# Fitting a minibinder to thiosulfate sulfurtransferase

How do you cover exposed aromatic rings on a surface that also carries charge? Rings suit greasy partners, while charged groups need water or a polar counterpart. This site on a thiosulfate sulfurtransferase from Pseudomonadota presents both to our 63-residue minibinder. All structures here are computed, so read every binding effect as a prediction rather than a measurement.

Target sequence: MTEKGSRIPDEDPQAILDRARQRAREKGKDFTGEMTPEEAYAVLEKLPNAQLVDVRTQAERDFVGYPALGTHVEWETYPGMEYNPDFPAQLQSEVGTDTSQVLVFMCRSGGRSGKAAEAMARQGYAETYNLLQGFEGDKDEQGHRGKQGGWKAAGLPWEQK

Starting binder: MSEEDKRIKNAVDFALKESDEDMGLDEITKKNMLKMLEKVAKNFPDEKTRKQARELIKKLKAQ

Co-folded model of the target and the binder:
């Protein structure tokens, strides 16, 4: 019997990574690849060497919620939403020094996380991926997030305190 | 200032940015933000931050 959330790919995670790499190549990105929330969840479930990195602010996690897996390092911080100059060191502290691990970066809708993926590629991480749509997705016709695209709308595991 | 107070001030800054930019918050997020702002308005030590919270409550309720 098929469950409502069974849009998660049931395929070899390497095939997902290859498809993600092709997307980034076609768009001329300076990071390894891009994947949808469902694809990222499949990779994170199946590859022990894969980590999800939420790069949103702590305030966003506190009020909007956050994925039930992975770790957190802010790309931009309050006050001012300025770049966090400690981001590379904090990331290394969270995920370790193995630059061959698969890192999937997530923000609100894909912008900050693309910058984070690019920055860590420059630091020598070989497998940096952007989560398309992010946690909340883009606004719908009525100006509301969380209804079209994103980790939450995909029904993937998330928490809120 | 404690780490908790710093986190609360950052949360107020987040609420200010969302309110100024009309970022499309869902209703559950708005409700959670209002709950935080109401606690800040009553209890936060800094008067400037309490006043900010009161103004943000008005803005968010008007949306």
């Amino acid at each position: 019997m098929t469950e409502k959330g069974s849009r998660i790919p049931d395929e070899d995670p390497q095939a997902i990574l290859d498809r993600a790499r092709q997307r980034a190549r076609e768009k001329g990105k300076d990071f390894t690849g891009e994947m949808t929330p469902e694809e990222a969840y499949a990779v994170l479930e199946k590859l022990p060497n894969a980590q999800l990195v939420d790069v949103r602010t702590q305030a966003e996690r506190d009020f909007v919620g956050y994925p039930a897996l992975g770790t957190h390092v802010e790309w931009e911080t309050y006050p001012g939403m300025e770049y966090n100059p400690d981001f590379p060191a904090q990331l290394q502290s969270e995920v370790g020094t193995d630059t061959s691990q698969v890192l999937v970066f997530m923000c609100r809708s894909g912008g900050r996380s693309g910058k984070a993926a690019e920055a860590m590629a420059r630091q020598g991480y070989a497998e940096t991926y952007n989560l398309l749509q992010g946690f909340e997705g883009d606004k719908d016709e009525q100006g509301h997030r969380g209804k079209q695209g994103g980790w939450k709308a995909a029904g993937l595991p998330w928490e809120q305190k | 200032m404690s780490e908790e107070d710093k986190r609360i001030k950052n949360a107020v800054d987040f609420a200010l940015k969302e309110s100024d930019e009309d970022m499309g918050l869902d209703e559950i997020t708005k409700k959670n933000m209002l709950k935080m702002l109401e606690k800040v308005a009553k209890n936060f030590p800094d008067e400037k931050t309490r006043k900010q919270a009161r103004e943000l409550i008005k803005k968010l309720k008007a949306q």

Each mutant is built from, and compared with, the best design so far, called the working design. Every binder residue discussed is numbered 36 or lower, and higher numbers belong to the target.

## The helices around Phe63

Which way does affinity move with p.Arg7Lys and p.Phe14Met?

Prediction: Sharply downward. In the starting design, Arg7 forms a salt bridge with the target's Asp62, and Phe14 nestles among Ala59, Glu60, Phe63 and Tyr78. The mutant cannot be placed reliably. Lysine keeps the charge and methionine stays greasy, so shape may matter, though either substitution could be responsible.

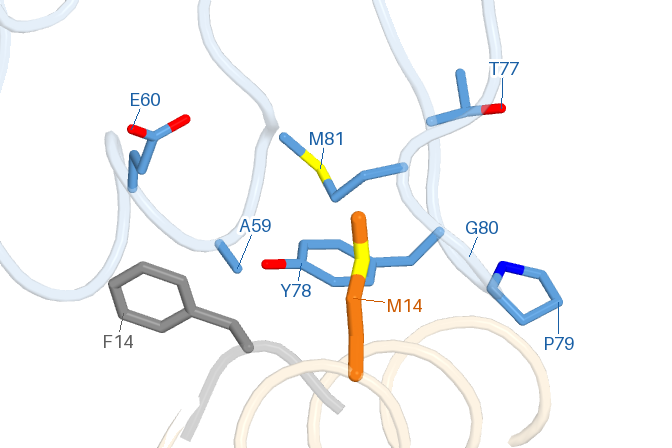
Binder p.Phe14Met overlaid on the earlier pose near Ala59, Glu60 and Tyr78, with the old side chain gray, the new one orange and target residues blue. Here and below, any dashes link polar atoms that lie close in one sampled model; the text counts only contacts that most of the models share.

What does p.Met36Val do to binding strength?

Prediction: It decreases. Met36, on the second helix, rests against Phe63. Shorter, branched valine may not reach the ring, but the mutant's placement is too uncertain to tell.

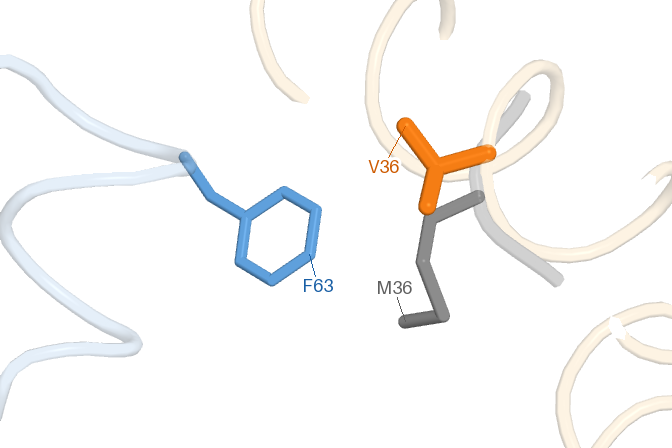
Binder p.Met36Val overlaid on the earlier pose beside Phe63.

Is the mutant with p.Phe14Tyr and p.Asn32Thr an improvement?

Prediction: No, binding is about the same. Tyr14 keeps the neighbors Phe14 had, suggesting room for a hydroxyl on the ring. Thr32 meets Phe63 and hydrogen-bonds to Gln160, both of which Asn32 only grazes, yet the pair brings no net gain.

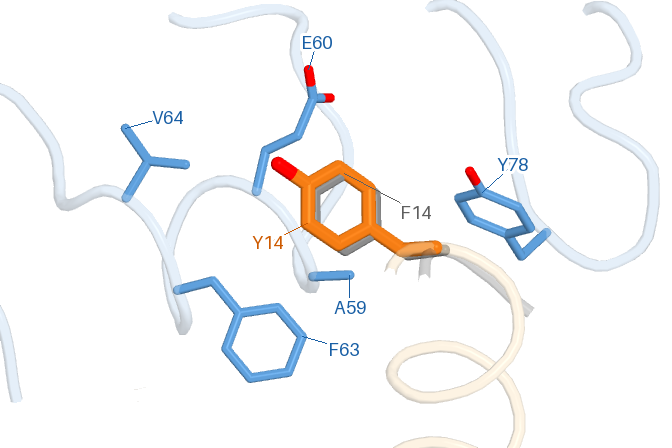
Binder p.Phe14Tyr among Ala59, Glu60, Phe63 and Tyr78.

How does the mutant with p.Ala11Leu, p.Asp22Leu and p.Met23Ala rank against the working design?

Prediction: Far above it. Leu11 touches Asp62 as well as Phe63, and Leu22 trades a backbone hydrogen bond with Lys139 for contact with Phe63. Ala23 gives up methionine's contacts with Arg108 and Arg145 and just brushes His144.

The binder shifts: Ala15 reaches Phe63, Thr29 and Met36 leave it, and Asn10 and Asp13 gain hydrogen bonds to Tyr78. Better burial of Phe63 is a plausible cause, though no substitution can take the credit alone. All three are carried forward.

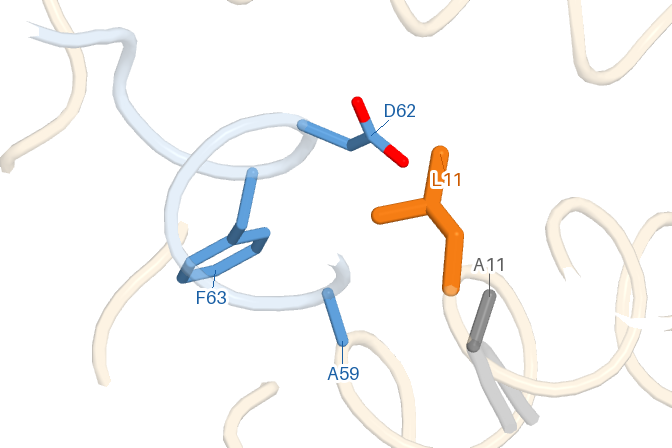
Binder p.Ala11Leu beside Ala59, Asp62 and Phe63.

Does the mutant with p.Leu11Ile, p.Phe14Tyr and p.Leu25Lys bind more or less avidly?

Prediction: Much less avidly. Leu11, Phe14 and the loop residue Leu25 all touch Phe63, and the mutant has no dependable binding mode. Since tyrosine was tolerated earlier, suspicion falls on isoleucine's different branching or lysine's charge beside the ring.

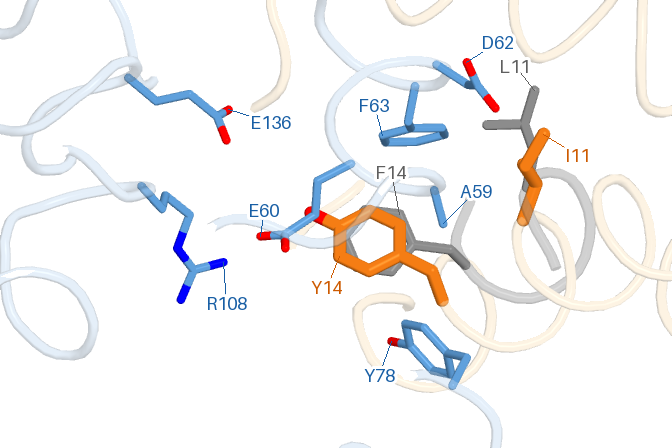
Binder p.Phe14Tyr and p.Leu11Ile near Asp62, Phe63 and Tyr78.

## From Tyr78 to Arg108

Where does affinity go with p.Asp13Leu, p.Phe14Gln and p.Glu18Asn?

Prediction: Steeply down. The substitutions remove the carboxylate that hydrogen-bonds to Tyr78, the ring at position 14 and the charge that pairs with Arg108. The resulting complex is too uncertain to apportion the loss.

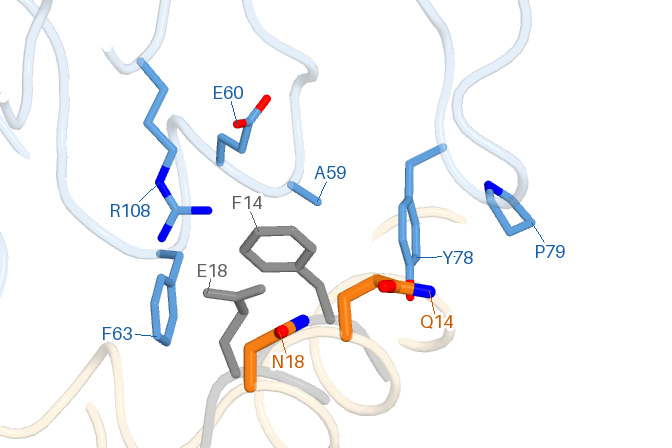
Binder p.Phe14Gln and p.Glu18Asn overlaid on the earlier pose near Phe63, Tyr78 and Arg108.

How do p.Ala15Leu and p.Glu21Leu affect binding strength?

Prediction: It falls greatly. Ala15 sits against Phe63, where leucine may be too bulky, and Leu21 cannot replace glutamate's salt bridge to Lys139. No convincing pose emerges.

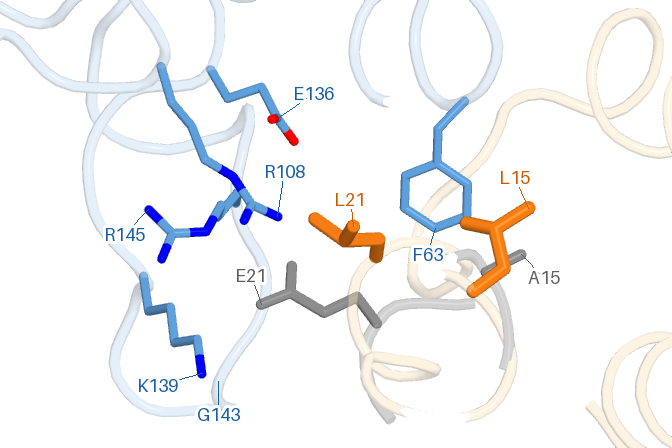
Binder p.Glu21Leu and p.Ala15Leu overlaid on the earlier pose near Phe63, Arg108 and Lys139.

Do p.Ala15Val and p.Glu21Met improve binding?

Prediction: No, they cause a large regression. Again the residue facing Phe63 grows, the partner of Lys139 loses its charge, and the binder's position becomes uncertain. Crowding and lost charge pairing remain equally possible explanations.

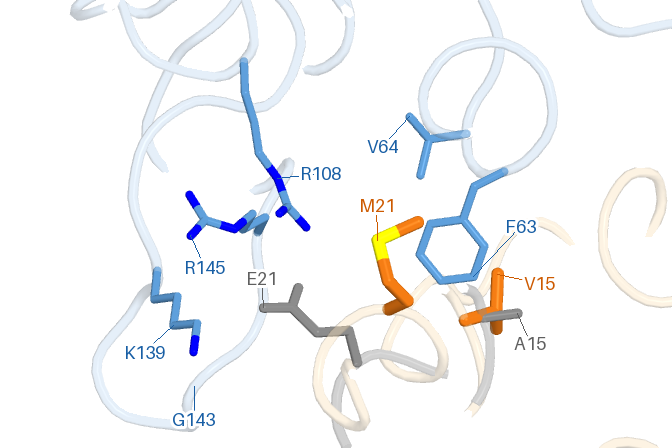
Binder p.Glu21Met and p.Ala15Val overlaid on the earlier pose near Phe63, Lys139 and Arg145.

Where does the mutant with p.Glu18Gln and p.Met36Lys rank?

Prediction: Above the working design. Gln18 stays against Phe63 and replaces the salt bridge to Arg108 with a hydrogen bond. Met36 has had no steady contact since the binder shifted, whereas Lys36 hydrogen-bonds to the backbone of Lys161. Glu21 also settles against Lys139, Ile28 against Trp158, and Thr29 against Val64 as it leaves Gln160.

A neutral amide may sit more comfortably beside Phe63, or the lysine's new bond may matter more. Both substitutions are kept.

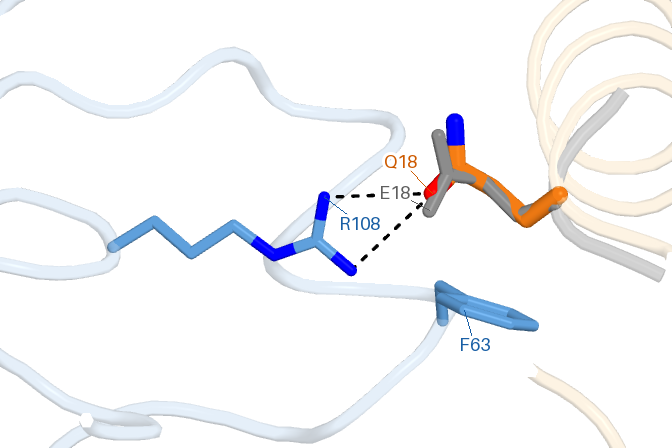
Binder p.Glu18Gln beside Phe63 and Arg108.

## The basic patch and the binder's loop

Is binding more or less avid with p.Phe14Ile, p.Glu21Asp and p.Lys36Asp?

Prediction: Far less avid. Glu21 now pairs with Arg108, Lys139 and Arg145, a basic patch that shorter aspartate may struggle to reach. Ile14 lacks a ring, and Asp36 cannot donate lysine's hydrogen bond. With no trustworthy pose, all three remain suspects.

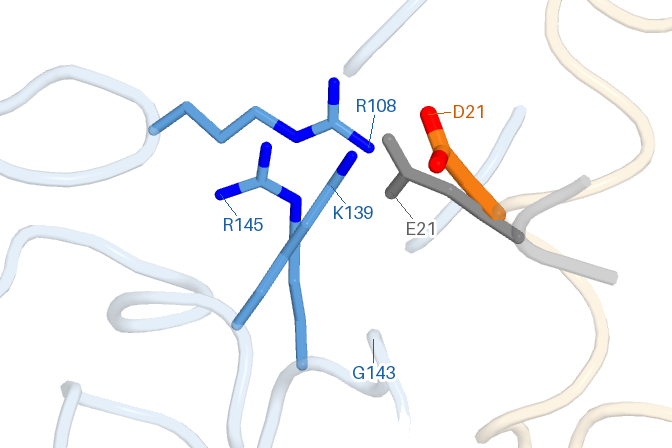
Binder p.Glu21Asp overlaid on the earlier pose near Arg108, Lys139 and Arg145.

In which direction does p.Thr29Ser move affinity?

Prediction: It stays about where it was. Serine loses threonine's contact with Val64 but keeps the hydrogen bond to Lys152 and adds one to Gln160. Elsewhere, Arg7 lies less snugly against Asp62. The methyl group appears dispensable, but without a gain the working design keeps Thr29.

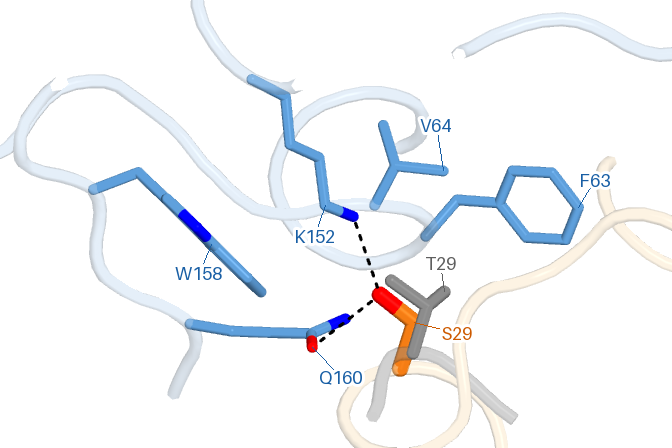
Binder p.Thr29Ser near Val64, Lys152 and Gln160.

What is the impact of p.Glu21Lys and p.Leu22Met on binding strength?

Prediction: A large decrease. Met22 still touches Phe63, but Lys21 gives up the salt bridges and puts a positive charge near Arg108. Ile28 also loses Trp158, and Asn32 its close fit against Gln160. Charge reversal is the likelier cause, although it is not tested alone.

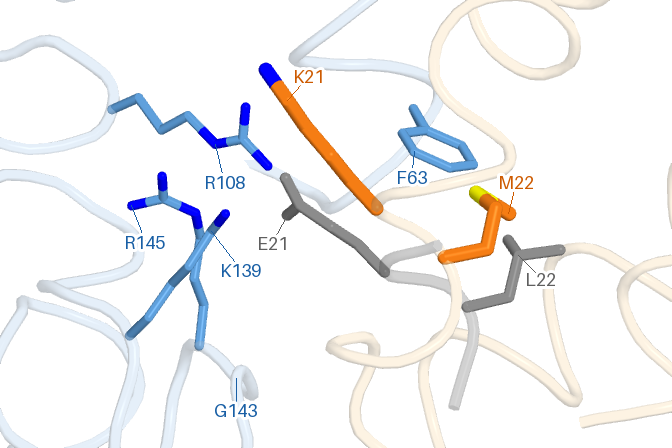
Binder p.Glu21Lys and p.Leu22Met near Phe63, Arg108, Lys139 and Arg145.

Is the mutant with p.Arg7Leu, p.Asn10Asp and p.Asp26Lys a better binder?

Prediction: No, a much weaker one. Leu7 cannot pair with Asp62, Asp10 lacks the amide that hydrogen-bonds to the backbone of Tyr78, and Lys26 reverses the charge that pairs with Lys152. Any of these could explain why the mutant finds no reliable placement.

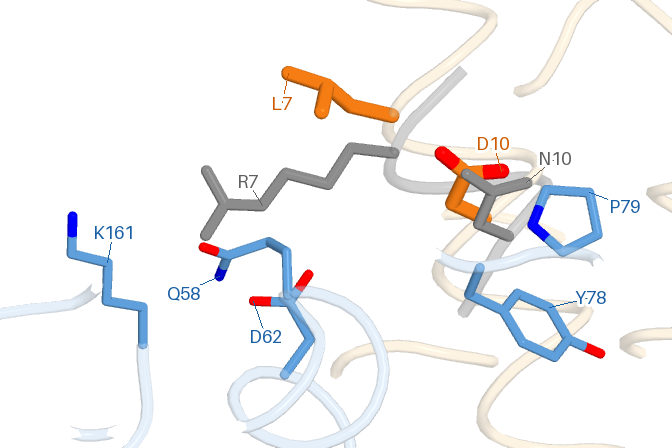
Binder p.Arg7Leu and p.Asn10Asp overlaid on the earlier pose near Gln58, Asp62 and Tyr78.

How does the mutant with p.Glu21Leu, p.Ala23Leu and p.Lys36Arg compare with the working design?

Prediction: It ranks far below. Leu21 strips the basic patch of its acidic partner, Leu23 adds bulk near His144, and Arg36 reshapes the donor to the Lys161 backbone. The pose is unresolved, but the result fits the other losses involving Glu21.

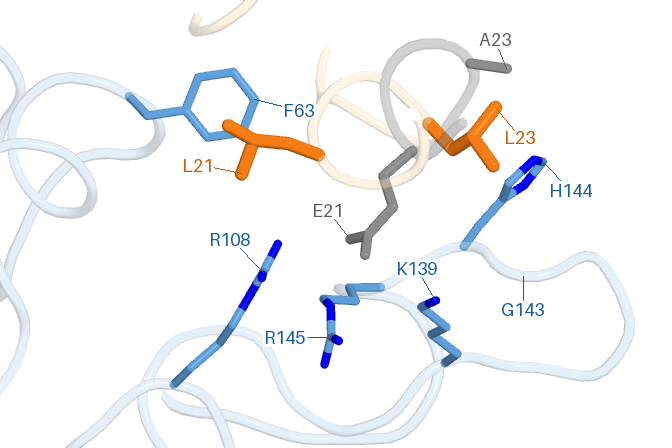
Binder p.Glu21Leu and p.Ala23Leu overlaid on the earlier pose near Arg108, Lys139, His144 and Arg145.

## The aromatic surface and its acidic edge

Do p.Asp13Trp, p.Gln18Leu and p.Leu25Tyr make binding more or less avid?

Prediction: Much less avid. Trp13 touches Pro79 in place of aspartate's hydrogen bond to Tyr78, and Leu18 keeps Phe63 but loses the bond to Arg108. Tyr25 retains Phe63, adds Val64 and hydrogen-bonds to Glu136. Meanwhile Arg7 loosens against Asp62, Ala15 leaves Phe63 and Ile28 leaves Trp158. The added bulk seems to disturb more than it supplies.

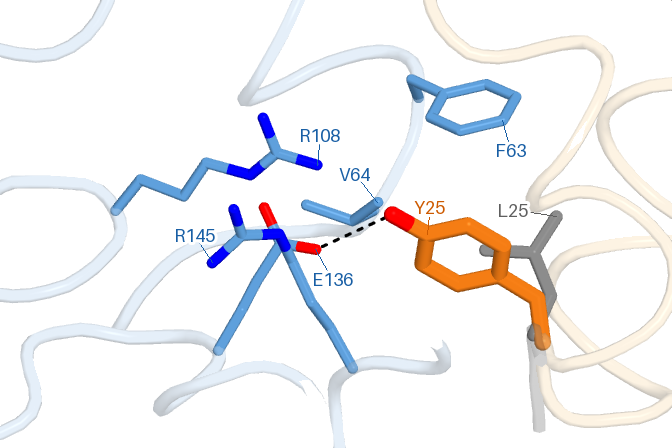
Binder p.Leu25Tyr near Phe63, Val64 and Glu136.

Which way does p.Phe14Arg move affinity?

Prediction: Far downward. The binder loses its defined pose, and here a single substitution is responsible. A flexible cation is probably a poor replacement for a ring enclosed by Ala59, Phe63 and Tyr78, even with Glu60 nearby.

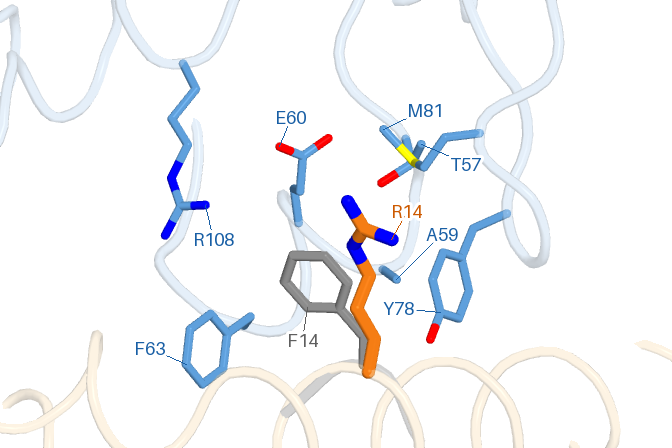
Binder p.Phe14Arg overlaid on the earlier pose among Ala59, Glu60, Phe63 and Tyr78.

What happens to binding strength with p.Arg7Met?

Prediction: It drops substantially. Arg7 lies along Gln58 and Asp62 and forms a salt bridge with the latter, while the mutant has no clear docking position. Methionine offers a long chain without charge, which suggests that arginine's head group matters.

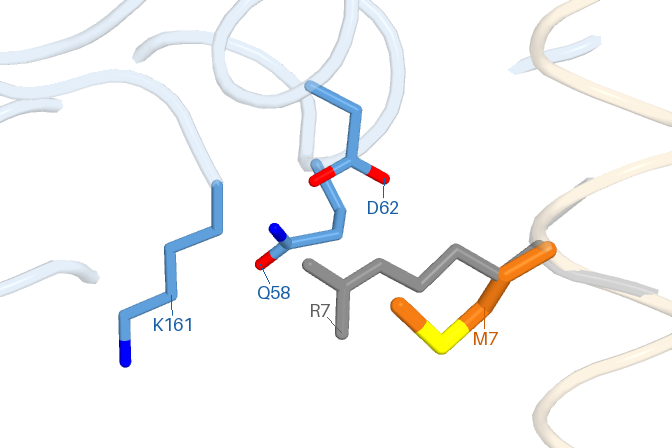
Binder p.Arg7Met near Gln58, Asp62 and Lys161.

Does p.Met33Leu improve binding?

Prediction: Yes, greatly. Both side chains lean on Phe63 from the second helix, so the contacts alone do not explain the gain. Less flexible leucine may fit the ring better or steady the helix. It joins the working design.

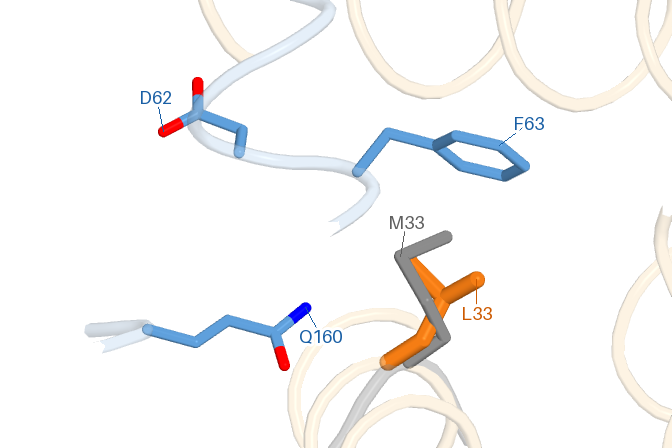
Binder p.Met33Leu near Asp62, Phe63 and Gln160.

How does the mutant with p.Arg7Asn and p.Asp26His rank?

Prediction: Far below the working design. Asn7 only skims Gln58 and Asp62, and His26 rests on Trp158 instead of pairing with Lys152. Thr29 gains Gln160, but Asn32 loses its hydrogen bond there, as does the Phe14 backbone with Tyr78. The lost salt bridges probably outweigh the new contacts.

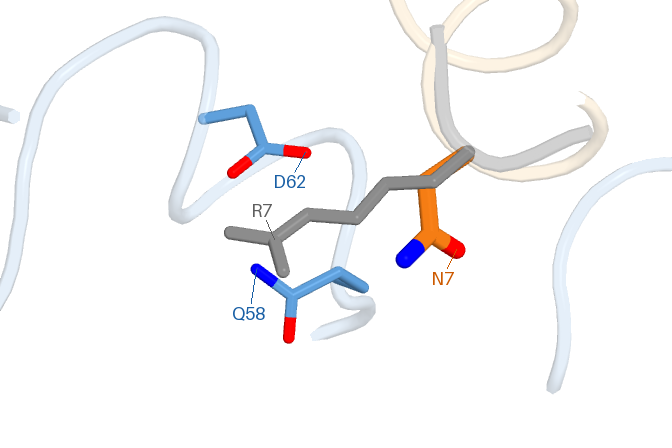
Binder p.Arg7Asn beside Gln58 and Asp62.

## The whole interface

The best design carries p.Ala11Leu, p.Glu18Gln, p.Asp22Leu, p.Met23Ala, p.Met33Leu and p.Met36Lys. It is predicted to bind far better than the starting design, and its interface is modeled with confidence.

Final binder: MSEEDKRIKNLVDFALKQSDELAGLDEITKKNLLKKLEKVAKNFPDEKTRKQARELIKKLKAQ

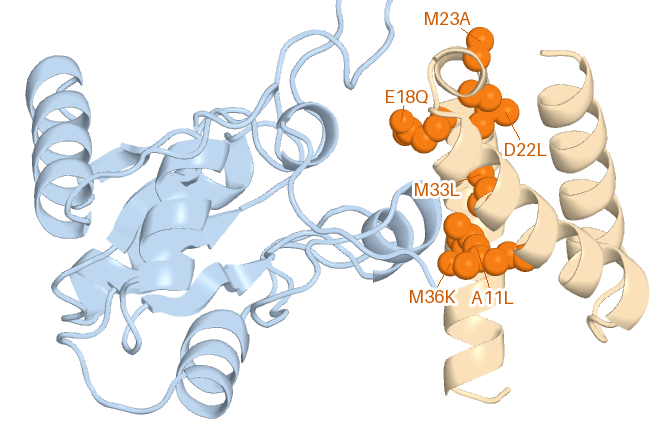
The final complex, with the target pale blue, the binder pale orange and side chains that differ from the start as orange spheres.

The predictions favor a close nonpolar fit around the target's Phe63, supplied by the binder's Leu11, Ala15, Leu22, Leu25 and Leu33, with a ring at position 14 between Phe63 and Tyr78. Phenylalanine serves there, and tyrosine appears tolerated in the starting design.

Around that core, they favor complementary polar groups: Arg7 for Asp62, Glu21 for Arg108, Lys139 and Arg145, and Asp26 for Lys152. Asn10 and Asp13 hydrogen-bond to Tyr78, Gln18 to Arg108, and Lys36 to the target's backbone. Position 29 accepts either threonine or serine.

The clearest things to avoid are replacing the ring at position 14 with arginine and removing the charge at position 7. The predictions also discourage losing the acids at 21 and 26, enlarging Ala15 and trading polar contacts for greasy bulk, though that evidence comes from combined substitutions.